Nanobody designs against a Pseudomonas syringae Lrp/AsnC family regulator

Target sequence: MTNQTLADQIGMSASPFWRRVKQLEEHRYVLGYRAVLDRRKIGLGVMVFIRVSIDSHSEAEARKFEQEVMQLDNVVACYSIGGDADFLLQVVARDLDSFADFAIRRLPGIKEMQSMFVLKEIKPFVSFTVKPAA

Starting nanobody sequence: QVQLVESGGGLVQAGGSLRLSCAASGSTFSIGNVGWYRQAPGKQRDFLAVILGDGNPLYADSVKGRFTISRDNAKNTAYLQMNSLKVEDTAVYYCAARERRGSDPGYWGQGTQVTVSS

Computed backbone of the complex, before any changes:
Amino acid sequence: MTNQTLADQIGMSASPFWRRVKQLEEHRYVLGYRAVLDRRKIGLGVMVFIRVSIDSHSEAEARKFEQEVMQLDNVVACYSIGGDADFLLQVVARDLDSFADFAIRRLPGIKEMQSMFVLKEIKPFVSFTVKPAA
Amino acid sequence: QVQLVESGGGLVQAGGSLRLSCAASGSTFSIGNVGWYRQAPGKQRDFLAVILGDGNPLYADSVKGRFTISRDNAKNTAYLQMNSLKVEDTAVYYCAARERRGSDPGYWGQGTQVTVSS
């Protein structure tokens, strides 16, 4: 059962809180709802950031790389970045074996890469901070 | 077409060393990420080490400190240096690699036998 179905039933109860939540969803301030999971307890013990340069000067090949990355479940985030690299990938895996398998079988061949293994998450992202207008 | 060829296997006494090589044969493609695995008779294939295109290595706990993975990009070759070998290291050793710029899934070599005698 989706939260939308439950929210519709509850919102018809005339609660002012649920009306305001519904308005935020309708205006796309709230894009969805997700559980915040403990990465290690669900068995994702490896996290790697990878800076990537592709051997291309064309927008078409950059778009092809982006499309390939969208199909990689191990890549949980990908950013187009400035500086000496084209992309920054955030990769997770269960263990070193599964990361190695992903790297060998699925991670695209790249002109240059720099891999940076996460040793400790000091301040993990959970949510954006929302402050009232002054 | 890409074919990976392992070499450097053979018979060695316990405590000895071997250096395995993994090179592409019959192709001019550049080897990207490279992994080494082994399979002893009746057992599943075990991960040993991987070296990424940037030269960053990772090791399984079972071989850390004894095995060293490396690469020589000028020779388009990856290596597995195996020191302090034990009888338990007896297996067929396989490399697996992905082409740096290719879209194909990774490739496996045919394997090379390593036998460690007591």

The target was an Lrp/AsnC family transcriptional regulator from the Pseudomonas syringae group, and the binder was a 118-residue nanobody (VHH). Residues are numbered sequentially along each chain, without an antibody numbering scheme. The site on the target comprised a helical stretch from L96 to R106, a loop from L107 to I110, a strand from K111 to F117, and D55 in a separate loop. It offered both hydrophobic side chains and exposed backbone groups.

In the starting design, the nanobody's framework residues Y37 and F47, with V50 of CDR2, lay against the target's helix. The rest of CDR2 reached across to the strand, CDR1 met the helix through N33, and CDR3 ran past the end of the helix to the loops. All structures and binding outcomes here came from computational prediction, and none was measured. Each design made one swap in the working design, meaning the best one up to that point.

Design 1 made the CDR3 swap R98W, and the predicted effect on binding was highly unfavorable. The nanobody's R98 had rested against target I104 and L107 and hydrogen bonded to the backbone of R105 and L107. Arginine suits the end of a helix, where backbone carbonyls lack partners, and a rigid indole probably could not reach the same groups. The variant could not be placed reliably on the target.

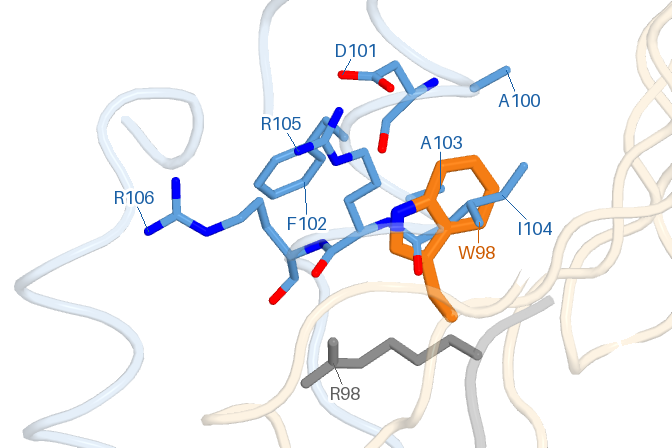
R98W laid onto the earlier design's pose near target A103, I104 and R105, with the old side chain gray, the new one orange and target residues blue. In every panel, a dashed line is a polar contact in that particular model; the discussion ignores those that don't recur across predictions.

Design 2 carried S30R in CDR1, and its predicted binding resembled that of the working design. Neither serine nor arginine kept up a contact with the target, so the added charge had no evident partner. Elsewhere, the nanobody's R101 stopped packing against target D55, at no apparent cost. The swap was not kept.

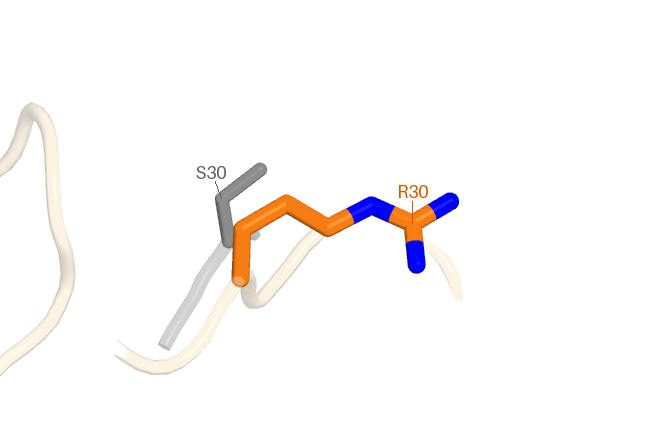
S30R, with no target residue near enough to be drawn.

Design 3, with G102Q in CDR3, was a weaker predicted hit than the working design. The glycine had only grazed target G109, and the glutamine variant had no dependable pose. So faint a contact explains little, though the loop may have needed a backbone shape that glycine adopts more easily.

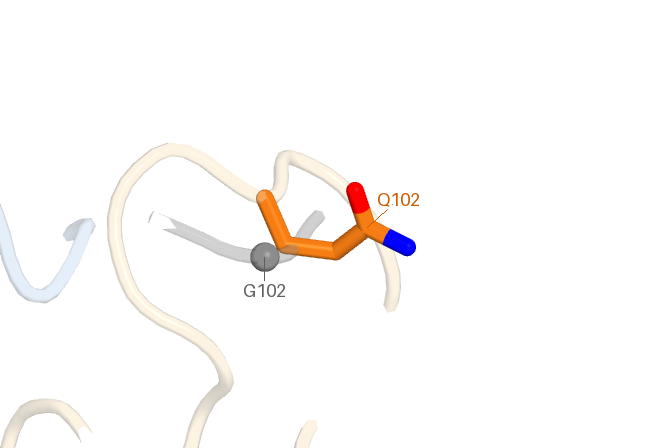
G102Q, with no target residue within drawing range.

Design 4 carried R98P, which greatly impaired predicted binding, and no convincing complex formed. Proline has no donor to replace the arginine's hydrogen bonds to the backbone of target R105 and L107, and it is too short to cover I104 and L107 in the same way. Its ring may also have distorted CDR3.

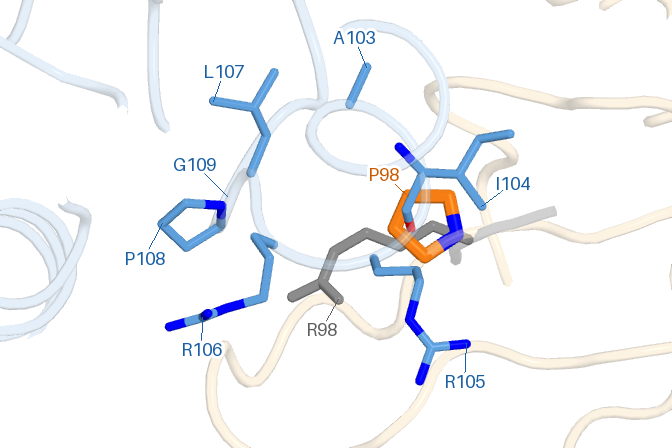
R98P beside target residues A103 through G109.

Design 5 introduced A96P at the base of CDR3, with a neutral effect on predicted binding. The proline sat against target I104 just as the alanine had. A compact nonpolar side chain seemed sufficient here, and the stiffer backbone brought no evident gain. The working design kept A96.

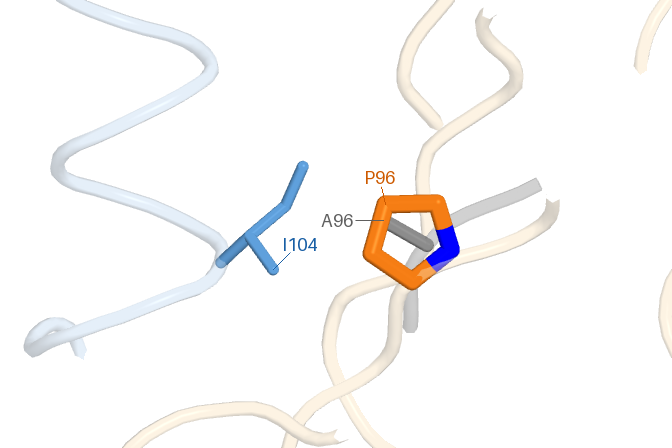
A96P next to target I104.

Design 6 carried R98I, and its predicted binding trailed far behind that of the working design. Isoleucine might in principle pack against target I104 and L107, but its side chain cannot hydrogen bond, and the variant found no reliable pose. This suggested that hydrophobic contact alone could not stand in for the arginine.

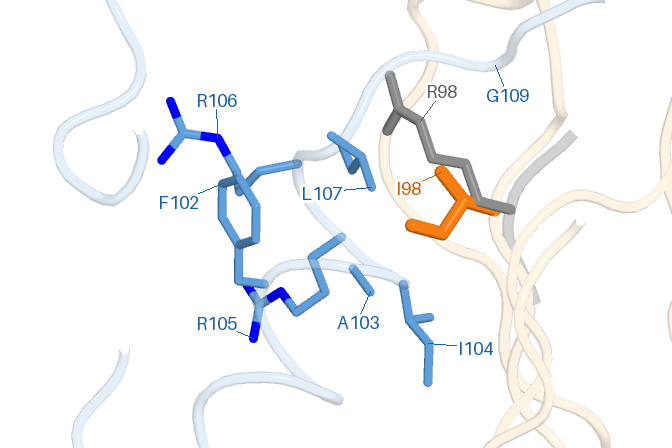
R98I overlaid on the earlier design's pose, near target I104, R105 and L107.

Design 7, with R101N in CDR3, was a stronger predicted hit than the working design. The arginine had packed against target D55 and formed a salt bridge with it. The asparagine instead lay against target K111, hydrogen bonded to its backbone, and made a backbone-to-backbone hydrogen bond with I110. Further along CDR3, the nanobody's G106 gained a backbone-to-backbone bond with target I104, while R98 ceased to pack on L107. The shorter, neutral residue seemingly let the loop settle along the target's main chain, which outweighed the salt bridge. R101N was carried into the working design.

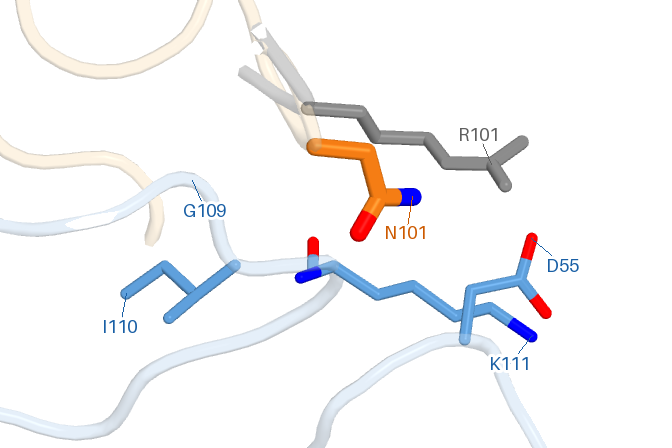
R101N among target D55, G109, I110 and K111.

Design 8 added L58A in CDR2, which improved predicted binding over the working design. The leucine had packed on target L96, F99 and F117, and the alanine kept L96 and F117 while letting go of F99. The contacts alone do not explain the gain, but the leucine may have been somewhat too large for CDR2 to sit comfortably on this patch. The working design now held both R101N and L58A.

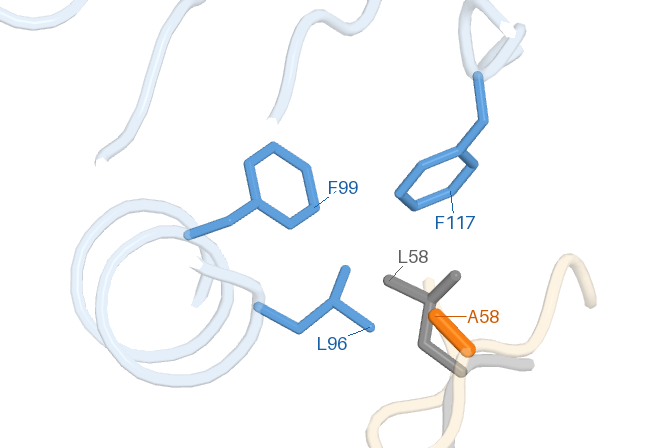
L58A facing target L96, F99 and F117.

Design 9 made the CDR2 swap D54N, which was predicted to be strongly unfavorable for binding. The aspartate had lain along target M113, Q114 and S115, hydrogen bonding to both the backbone and the side chain of S115. The asparagine was left with a backbone-to-backbone bond to M113. The nanobody's N56 also lost its bond to the S115 side chain, and both N56 and L52 came away from target F117. A carboxylate accepts hydrogen bonds at both oxygens, and turning one into a donor probably shifted the whole CDR2 tip.

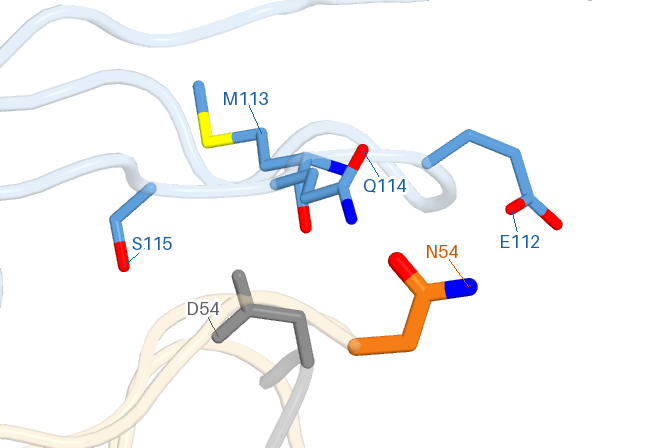
D54N alongside target E112, M113, Q114 and S115.

Design 10 carried G35I in CDR1, and its predicted binding fell well short of that of the working design. The glycine had just brushed target I104, and the isoleucine variant could not be docked with any certainty. The lack of a side chain probably left room for the target's helix, which a branched residue would crowd.

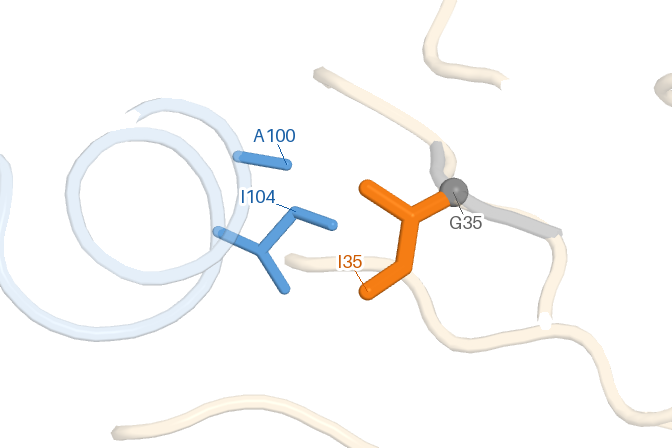
G35I superimposed on the earlier design's pose, near target A100 and I104.

Design 11, with N33D in CDR1, was a much weaker predicted hit than the working design. The asparagine had packed on target A103 and hydrogen bonded to its backbone, whereas the aspartate variant had no trustworthy pose. Aspartate is nearly the same shape but lacks the amide donor, so it would likely have set a negative charge against a backbone carbonyl.

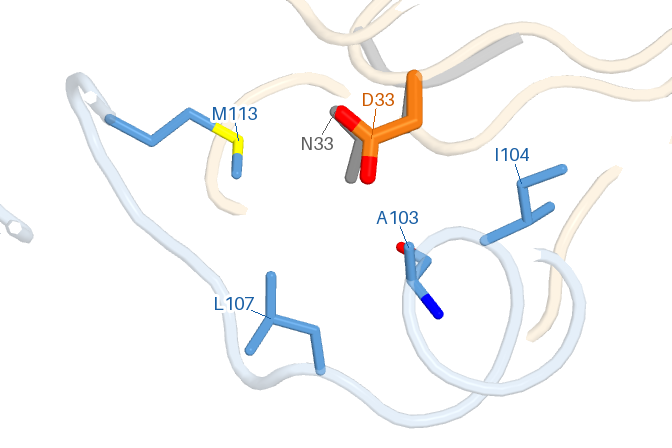
N33D laid onto the earlier design's pose, near target A103, I104, L107 and M113.

Design 12 carried R98Y, which severely impaired predicted binding. In the working design, R98 packed on target I104 and hydrogen bonded to the backbone of I104, R105 and L107. The tyrosine lay against I104, R105 and P108 but made none of those bonds. The backbone-to-backbone bonds from nanobody N101 to target I110 and from nanobody G106 to target I104 also disappeared. The arginine therefore appeared to hold the rest of CDR3 in place as well.

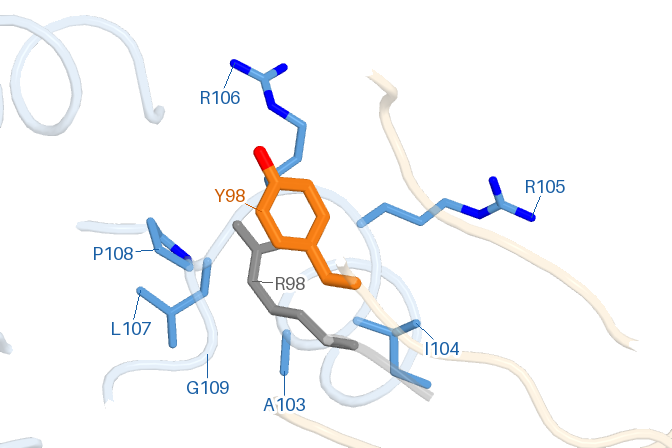
R98Y against target I104, R105, P108 and their neighbors.

Design 13 repeated R98W, now alongside R101N and L58A, and the predicted effect was again highly unfavorable. No credible pose emerged. The additional backbone bonds of CDR3 apparently could not make up for losing the arginine's hold on target I104, R105 and L107.

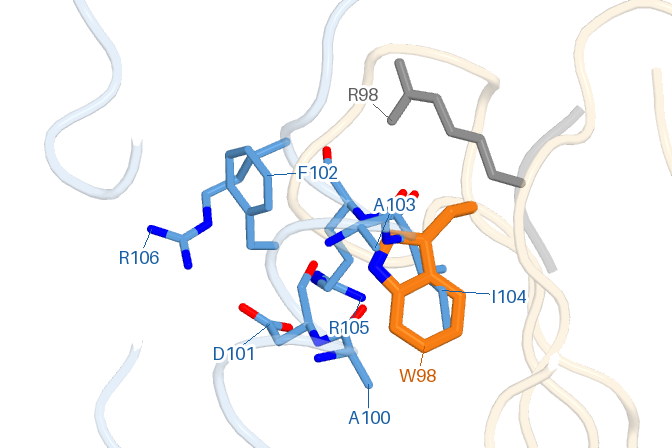
R98W overlaid on the earlier design's pose, near target residues A100 through R106.

Design 14 carried N33K, and its predicted binding lagged far behind that of the working design, with no reliable placement on the target. Lysine can donate hydrogen bonds, but it is charged and much longer than the asparagine that had fitted against target A103. Taken with N33D, this suggested that the position needed a short, neutral donor.

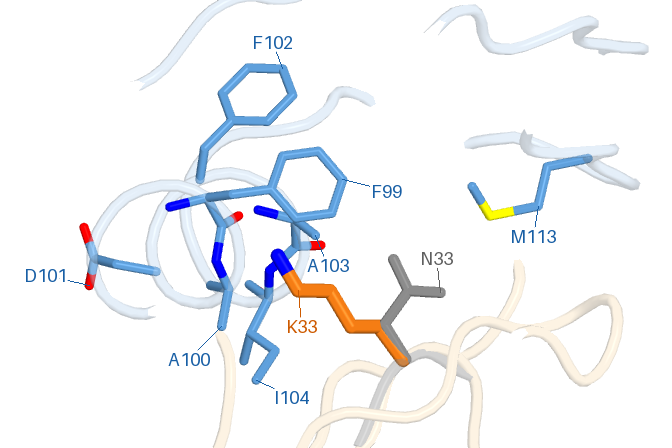
N33K superimposed on the earlier design's pose, near target F99, A103, I104 and M113.

Design 15, with Y59F in CDR2, was a predicted hit comparable to the working design. Either ring made only glancing contact with target L96, so the tyrosine's hydroxyl seemed to add little at the interface. The working design retained Y59.

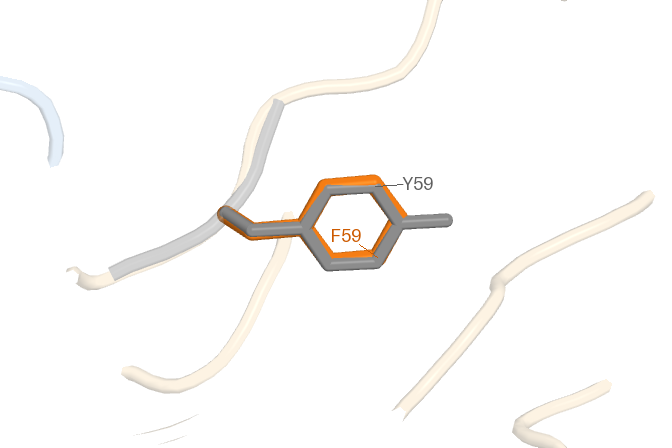
Y59F, with no target residue close enough to appear.

Design 16 carried L52I in CDR2, which sharply impaired predicted binding. The leucine had packed on target F99, M113 and F117, and the isoleucine kept the first two but traded F117 for S115. The nanobody's D54 lost its packing on target M113 and Q114, and its N33 no longer packed on A103. New contacts did not compensate: nanobody D54 and N56 made backbone hydrogen bonds to target M113 and S115, respectively, and nanobody R100 met target K111. Moving the branch closer to the backbone probably spoiled the fit in this hydrophobic patch and displaced neighboring residues.

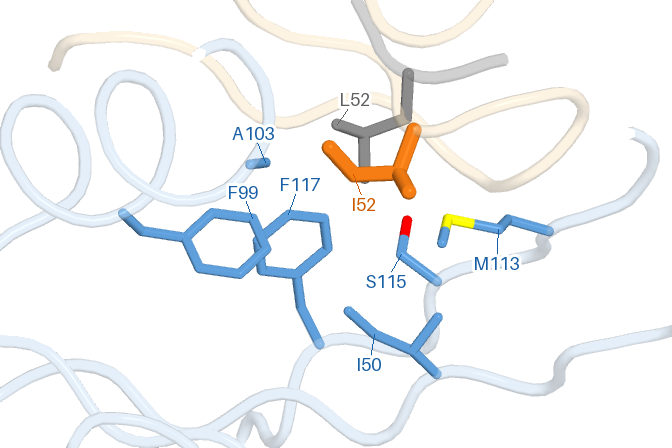
L52I among target F99, A103, M113, S115 and F117.

Design 17 made the swap G35K, which was predicted to be very unfavorable for binding. The glycine's light touch on target I104 gave way to a variant with no dependable pose. Although the target's helix carries the acidic D97 and D101, a positive charge did not help. As with isoleucine, the likeliest problem was a lack of room.

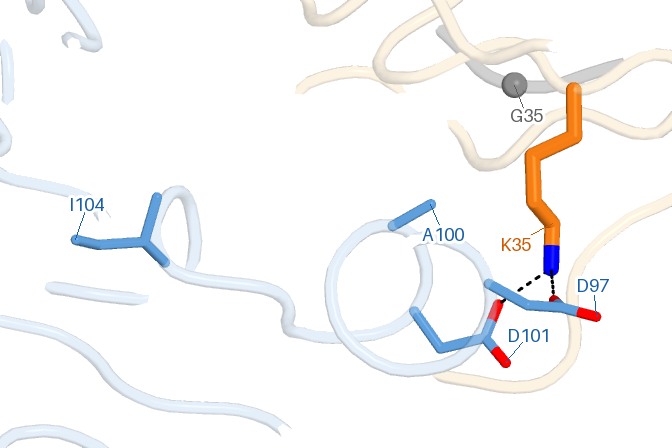
G35K laid onto the earlier design's pose, near target D97, A100, D101 and I104.

The best design overall was design 8, combining R101N and L58A. Its predicted binding was far better than that of the starting nanobody, and its interface was modelled with confidence. In that final model, the nanobody's N101 also hydrogen bonded to target D55 and packed on I110.

Final nanobody sequence: QVQLVESGGGLVQAGGSLRLSCAASGSTFSIGNVGWYRQAPGKQRDFLAVILGDGNPAYADSVKGRFTISRDNAKNTAYLQMNSLKVEDTAVYYCAARERNGSDPGYWGQGTQVTVSS

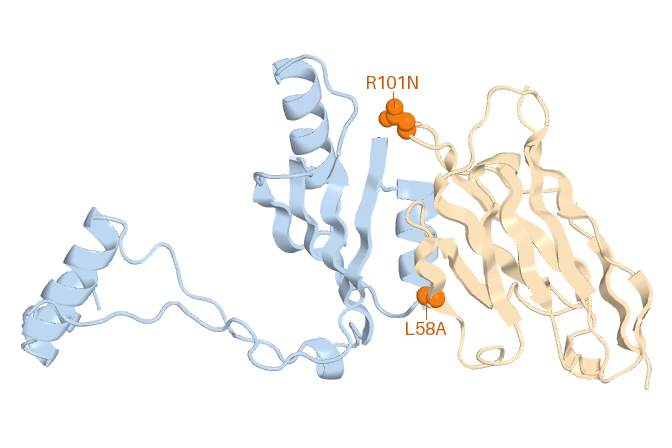
The whole final complex, with the target pale blue, the nanobody pale orange and the swapped side chains A58 and N101 as orange spheres.

For this target, the predictions favored a binder that satisfied exposed backbone groups while fitting closely over the hydrophobic surface. The main polar anchors were an arginine at binder position 98 for the backbone of target I104, R105 and L107, an asparagine at 33 for target A103, and an aspartate at 54, supported by N56, for target S115. At binder position 101, a short neutral amide lying along target I110 and K111 was preferred to an arginine paired with D55.

On the hydrophobic surface, the predictions favored leucine at binder position 52 against target F99, M113 and F117, and the smaller alanine at 58 against L96 and F117. The binder's F47 and V50 covered the helix around target A100, though neither was varied. Binder position 96 accepted alanine or proline, and the swaps at 30 and 59 made little difference. The predictions argued against bulk at binder glycines 35 and 102, charge at 33, and aromatic or nonpolar replacements at 98. They also disfavored the seemingly conservative D54N and L52I, where the exact hydrogen-bonding pattern and side-chain shape appeared to matter.